The starting design was a 91-residue minibinder against octanoyltransferase from Actinomycetes. Its short strand paired with a strand of the target, while its helices lay against target loops on one side and a target helix on the other.

Target sequence: MRVMRLGREVDYQQAWALQRRLHDEVVEGGEDALLLLEHASVLTAGTSTRESDLPLDGSPVVRVDRGGRITWHGPGQLVAYPIVRIGELGVVDWVRRLEQAVIDVLRPLGLDAERVPGRAGVWLRGDGSPLARDAKLAQVGVRVAAGVSMHGVAVNVDPDLSEFARIVPCGITDADVTSIAARLGSAPSVEEVGDAFADALIALGVAAIPAASARPVVAA

Starting binder: MRRRRAFSEADERLMRRMQALAEAGMSEESRAYVRQLREEAAARGEEAYVIDSEALDRLREVLEANPDDPLRDEFARNLRGVDPDFKLRRV

Here is the predicted structure of the unmutated complex.
């Protein structure tokens, strides 16, 4: 798996075109790729987006061919796009590995993140009160075609969280958005979180381990 | 007939079921977009699936509520690749 670090302020449409090109290459037998980046500020709407999710202020939204609902990308948010042949694992297993990789990155930082049934992404649980609601820390959504994934995950490291306010209806919310920096008062760099995500994904058996330590993928 | 099958027939049944559940909750505009994406993939001789944690959890809930559903064992086997002790709850 080749790790490609694209830097900051990456244009969404350019990264999406790169994903499609790499997807075609992997379908034809090319090496798997993982893109690590931060986008220029953008609102994207996945295929599960509902009309009530759309920005109230008429902000422009890019409709995208990933799973999930509307979200924001921009500075301070890690975006990781694994363009990977998922093989015999299947799509269900693939999505769970992406979620688990995020959880495994956050645990050493002291953040006990988890899945919330019926909600996309990776969350920190609240206490059930209005003062401490569940808070989303990462989004997960993919497209799989010809056995190869594109899109992936977005992890809130230290973004300006007010950017999410445009896509939450005023006065109607049952959950919050958070970040590593908001919870801990500081965060590793986006690049450091991206490298940890790449390592976590490899440890979960997503890509070939170096030949000296390679282990077979065991099917059930 | 597909020449380069990327998924087992069982995995395709799971993915089609997840896609159908997701589409049932979509607006007509969103369904039209998903239809367009499927038509584009079909023009390339491919089948494409758009998946997230919500679609997966919705399928899990449906399977847990339906103990005789033939996809229960396949769903559980699919997840044991990541969590070897995974089991569906019985309602």
């Amino acid at each position: 798996m080749r790790v490609m670090r694209l830097g900051r302020e990456v244009d969404y449409q350019q990264a999406w075109a790169l994903q499609r090109r790499l997807h075609d290459e992997v379908v034809e037998g090319g090496e798997d790729a993982l893109l690590l980046l931060e986008h220029a500020s953008v609102l994207t709407a996945g295929t599960s987006t509902r009309e009530s999710d759309l920005p109230l202020d008429g902000s422009p939204v890019v409709r995208v061919d990933r799973g999930g609902r509307i979200t924001w990308h921009g500075p301070g948010q890690l975006v990781a796009y694994p363009i990977v042949r998922i093989g015999e694992l299947g799509v269900v297993d693939w999505v769970r590995r992406l979620e688990q990789a995020v959880i495994d990155v956050l645990r050493p930082l002291g953040l006990d993140a988890e899945r919330v049934p019926g909600r996309a992404g990776v969350w920190l649980r609240g206490d059930g009160s209005p003062l401490a609601r569940d808070a989303k820390l990462a989004q997960v959504g993919v497209r799989v075609a010809a056995g190869v994934s594109m899109h992936g995950v977005a992890v809130n490291v230290d973004p300006d969280l007010s950017e999410f306010a445009r896509i939450v209806p005023c006065g109607i919310t049952d959950a919050d958005v958070t970040s590593i920096a908001a919870r801990l008062g500081s965060a590793p760099s986006v690049e450091e979180v991206g490298d940890a995500f790449a390592d976590a994904l490899i440890a979960l058996g997503v890509a070939a381990i170096p030949a000296a330590s390679a282990r077979p993928v065991v099917a059930a | 007939m597909r020449r380069r099958r990327a998924f087992s027939e069982a995995d395709e049944r799971l993915m089609r079921r997840m896609q159908a559940l997701a589409e049932a909750g979509m607006s007509e505009e969103s369904r039209a977009y998903v239809r367009q994406l499927r038509e584009e993939a079909a023009a390339r001789g491919e089948e494409a699936y758009v998946i997230d944690s919500e679609a997966l959890d919705r399928l899990r809930e449906v399977l847990e509520a339906n103990p005789d559903d033939p996809l229960r064992d396949e769903f559980a086997r699919n997840l044991r690749g990541v969590d070897p002790d995974f089991k569906l709850r019985r309602v």

The binder's Y49 and I51 made backbone hydrogen bonds with the target's V144 and V142. Binder residues M18, L56, F75 and L79 gathered around target V92, and binder D57 formed a salt bridge with target R96. All structures here were predicted, and every outcome came from scoring their interfaces rather than from measurement.

Trial 1 made the substitution V82K in the binder's fourth helix, and it ranked lower than the start. Valine had rested against the target's D93 and R97. The lysine could not be placed reliably, so its contacts offered no explanation. The starting design remained the current lead.

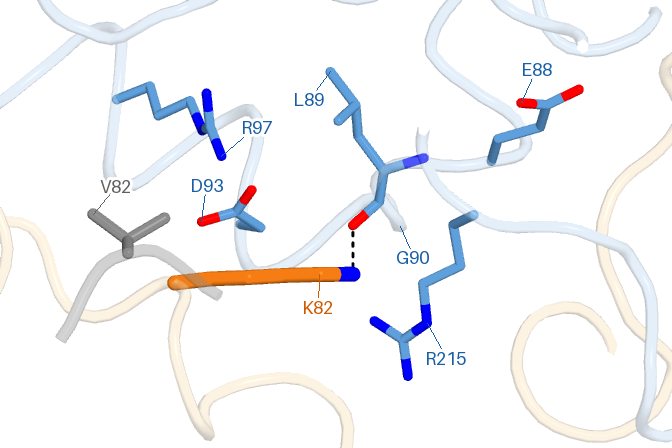
V82K near target residues including D93 and R97, with the old side chain gray, the new one orange and the target's residues blue. Only one of the repeated predictions is pictured each time, with dashes for its possible hydrogen bonds; the text counts only contacts that most of the models share.

In trial 2, L56I in the third helix was predicted to be advantageous and became the current lead. Isoleucine met the same target residues as leucine: V92, V95 and R96. Elsewhere, binder F7 lost touch with target V91, and binder E46 came near the like-charged target D24. These changes did not explain the gain, though a side chain branched closer to the backbone may have fitted the site better.

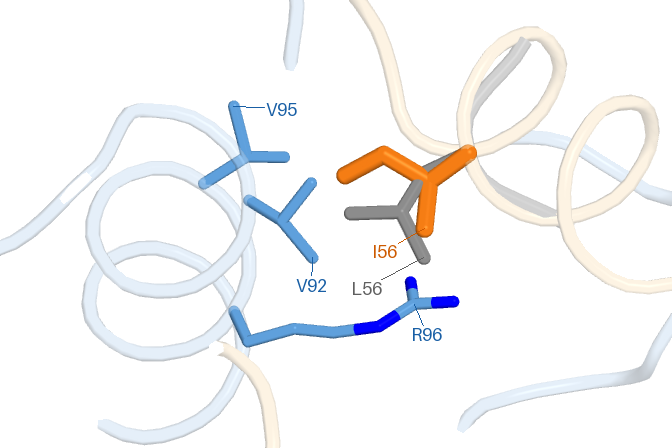
L56I with the target's V92, V95 and R96.

The calculation disfavored trial 3, L37D in the second helix. Leucine had lain against the target's D65, and aspartate put a second negative charge beside it. A new salt bridge to target R143 and added contacts from binder Y33 to target D65 apparently did not make up for the repulsion or the lost nonpolar surface.

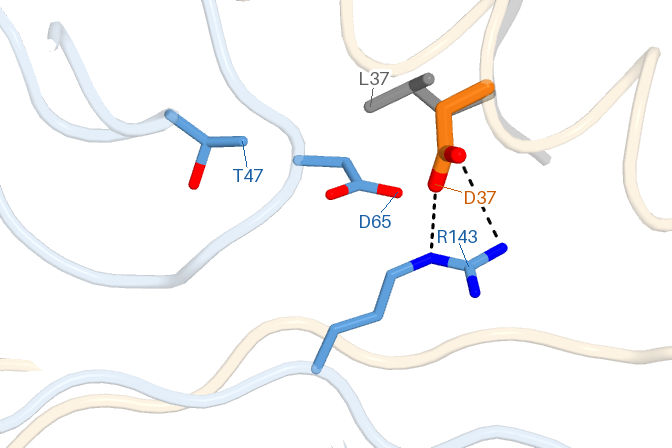
L37D among target residues T47, D65 and R143.

Trial 4, E54W in the third helix, was predicted to be tolerated, leaving the current lead unchanged. Glutamate had only grazed the target's R69 and A120, and tryptophan did no more than brush G118 and A120. The large ring seemed to find no pocket to fill.

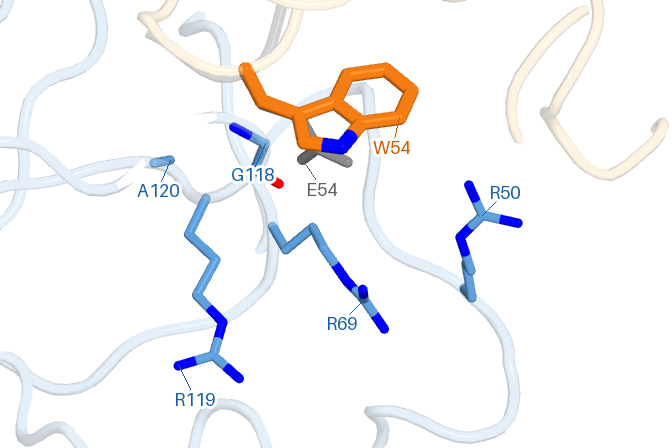
E54W beside the target's R69, G118, R119 and A120.

Y49H, in the binder's strand, ranked about level with the current lead in trial 5 and was not kept. Both residues made the same backbone hydrogen bond with target V144, as might be expected of a bond that uses no side-chain atoms. Binder N78 also gained a hydrogen bond to the backbone of target V91, without evident benefit.

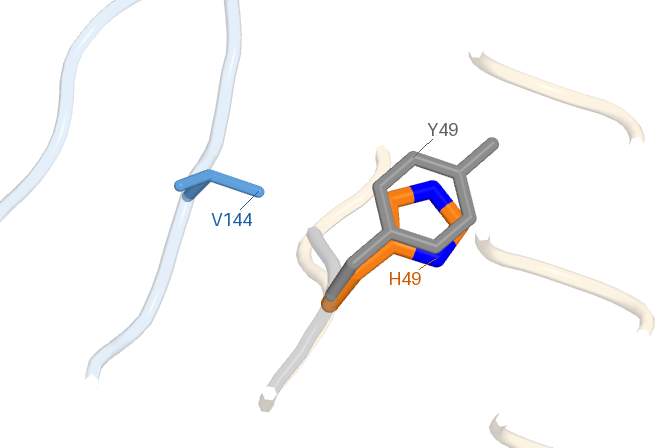
Y49H and the target's V144.

Trial 6 introduced N78Q in the fourth helix and was far superior by the score. Asparagine had touched the target's G90 and V92 and hydrogen-bonded to the backbone of V92 and D93. Glutamine kept all of this, packed against D93 as well, and added a bond to the backbone of V91. These residues begin a target helix, where backbone NH groups lack their usual partners, so the extra methylene probably let the amide cap that end more fully. Binder F7 also shifted from target I86 toward A145 and A146. The current lead now carried L56I and N78Q.

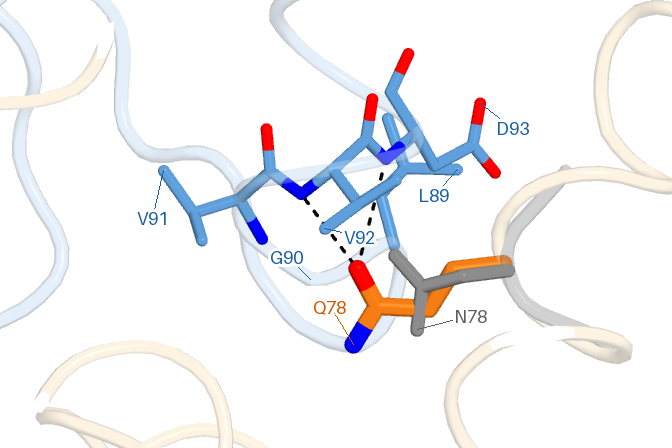
N78Q with target residues G90, V91, V92 and D93.

Trial 7 restored leucine in the third helix with I56L, which ranked lower. The target neighbors were again V92, V95 and R96, and the only contact lost was between binder A48 and target R143. The result agreed with trial 2, suggesting a preference of shape that held with either amide at binder position 78. Isoleucine stayed.

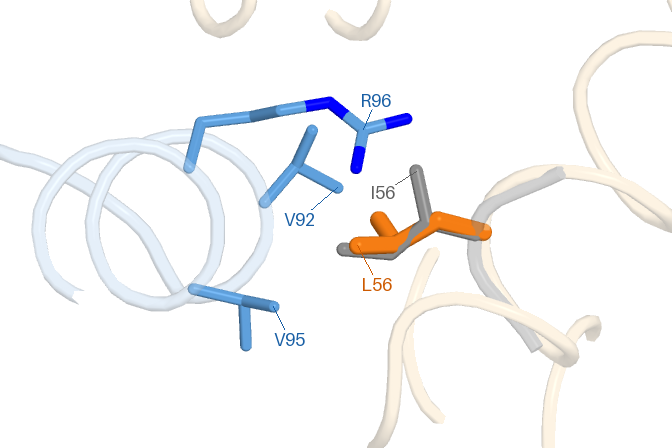
I56L against the target's V92, V95 and R96.

In trial 8, the calculation was indifferent to R5W in the binder's opening loop. Arginine had made no lasting contact, whereas tryptophan lay against the target's V27, R85 and A214 and hydrogen-bonded to the backbone of V26 and V27. Why these additions brought no gain was unclear, and the substitution was not carried forward.

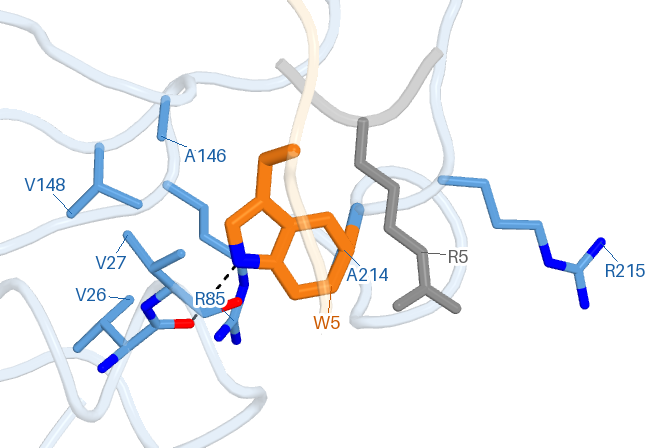
R5W near target residues V26, V27, R85 and A214.

Trial 9, E29D in the second helix, left the ranking about where it was. In the current lead, glutamate sat near the like-charged target E51, while the shorter aspartate made only glancing contact with target R63. Any relief from repulsion seemed too small to matter, and glutamate was retained.

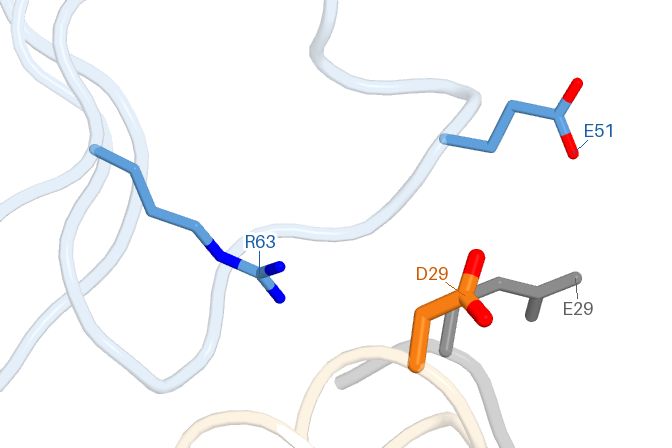
E29D with the target's E51 and R63.

With D11F in the first helix, the design in trial 10 was far less likely to bind, by the model. Aspartate had touched target G90 and hydrogen-bonded to the backbone of V91. Phenylalanine contacted both residues but could not accept that bond. Contacts of binder F7 and Y33 shifted too, but the likeliest cause was a bulky nonpolar ring replacing an acceptor at the same helix end that binder Q78 engaged.

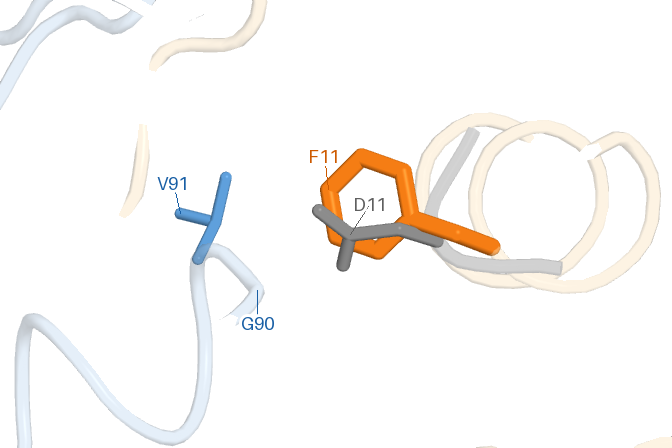
D11F next to target residues G90 and V91.

Trial 11 placed L37F in the second helix, which was predicted to be tolerated and was not adopted. The ring kept leucine's contact with target D65 and extended to R63 and V64, while binder Y33 lost a hydrogen bond to the backbone of target V64. Together with L37D, this suggested that the position accepted extra nonpolar bulk more readily than negative charge.

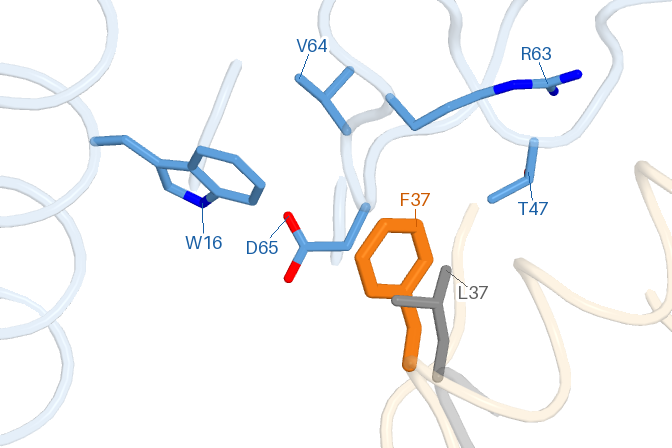
L37F alongside the target's R63, V64 and D65.

E54M in the third helix, trial 12, was neither superior nor inferior by the score. Glutamate in the current lead touched target A120, and methionine reached R119 as well. Since tryptophan had also made little difference, this side chain probably contributed little. Glutamate remained.

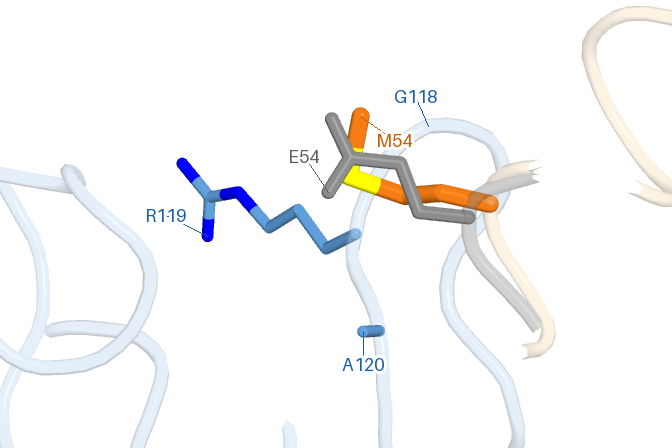
E54M by target residues G118, R119 and A120.

Trial 13 changed the binder's first residue with M1Q and ranked about the same, so the current lead stood. Methionine had scarcely reached target A219, and glutamine had no consistent partner, as would fit a loose chain end outside the main interface.

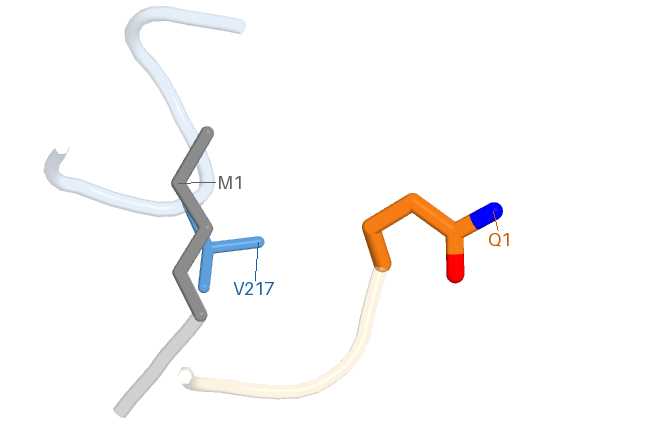
M1Q near the target's V217, with the old binder laid onto the new pose.

In trial 14, V50F in the binder's strand was favored by the calculation. Valine had contacted the target's R66, G67 and R143. Phenylalanine kept R143 and exchanged the other two for T47 and D65, and neighboring binder Y49 gained packing against target V144. The broader ring plausibly filled the space between the target's strand and loops better. V50F joined L56I and N78Q in the current lead.

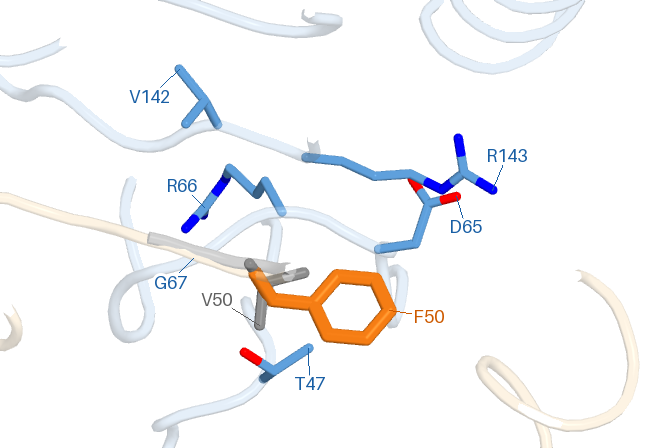
V50F among the target's T47, D65, R66, G67 and R143.

Trial 15, the reversal Q78N in the fourth helix, was predicted to be damaging. Asparagine still bonded to the backbone of target V92 and D93, but gave up the bond to V91 and the packing against D93. Binder D11 also lost its contact with target G90. This supported the inference from trial 6 that the longer reach mattered, and glutamine was kept.

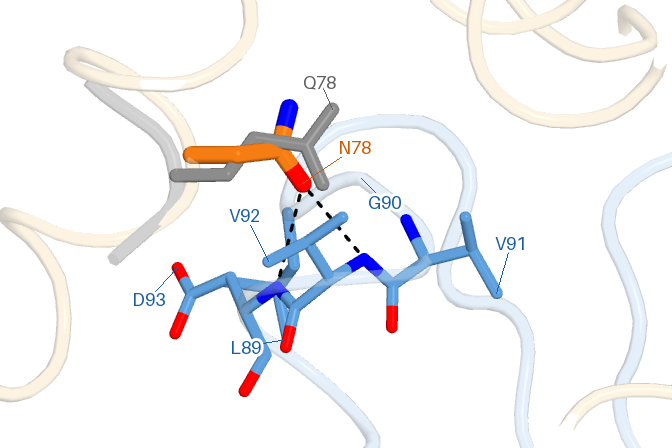
Q78N beside target residues G90, V91, V92 and D93.

A6E in the opening loop, trial 16, ranked on a par with the current lead and did not replace it. Alanine had touched target A146, and glutamate added G147 but formed no salt bridge. There seemed to be room for a longer side chain at this edge, with little to gain from it.

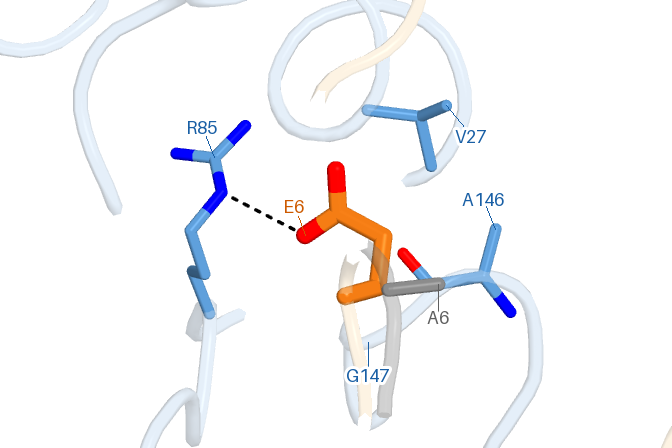
A6E with the target's V27, R85, A146 and G147.

The best design overall was that of trial 14, carrying V50F, L56I and N78Q. It ranked far higher than the start, and its interface was predicted with confidence.

Final binder: MRRRRAFSEADERLMRRMQALAEAGMSEESRAYVRQLREEAAARGEEAYFIDSEAIDRLREVLEANPDDPLRDEFARQLRGVDPDFKLRRV

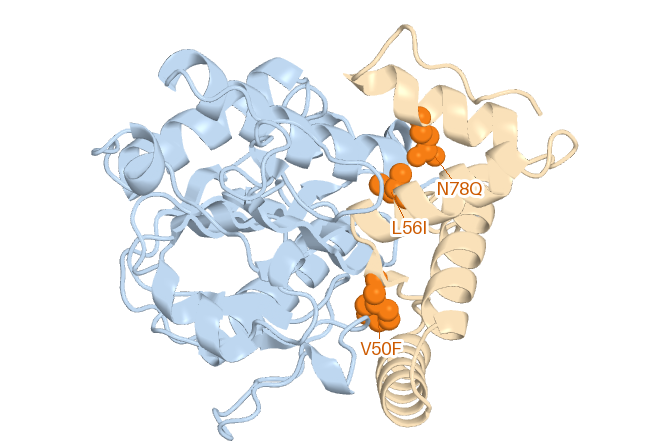
The whole final complex, with the target pale blue, the binder pale orange and the side chains changed by V50F, L56I and N78Q as orange spheres.

Above all, the predictions favored hydrogen-bond acceptors facing the backbone of target V91, V92 and D93: aspartate at binder position 11 and glutamine, rather than the shorter asparagine, at 78. They also favored well-fitted nonpolar side chains, with isoleucine over leucine at binder position 56 against target V92, V95 and R96, and phenylalanine over valine at 50 against target T47, D65 and R143. The strand pairing with target V142 and V144 and the salt bridge from binder D57 to target R96 were present in both the starting and final designs, though no trial tested their removal.

The calculation disfavored phenylalanine in place of the acceptor at binder position 11, aspartate at 37 beside target D65, and lysine in place of valine at 82. Binder positions 1, 5, 6, 29, 49 and 54 tolerated the substitutions tried, but extra contacts there brought no predicted advantage.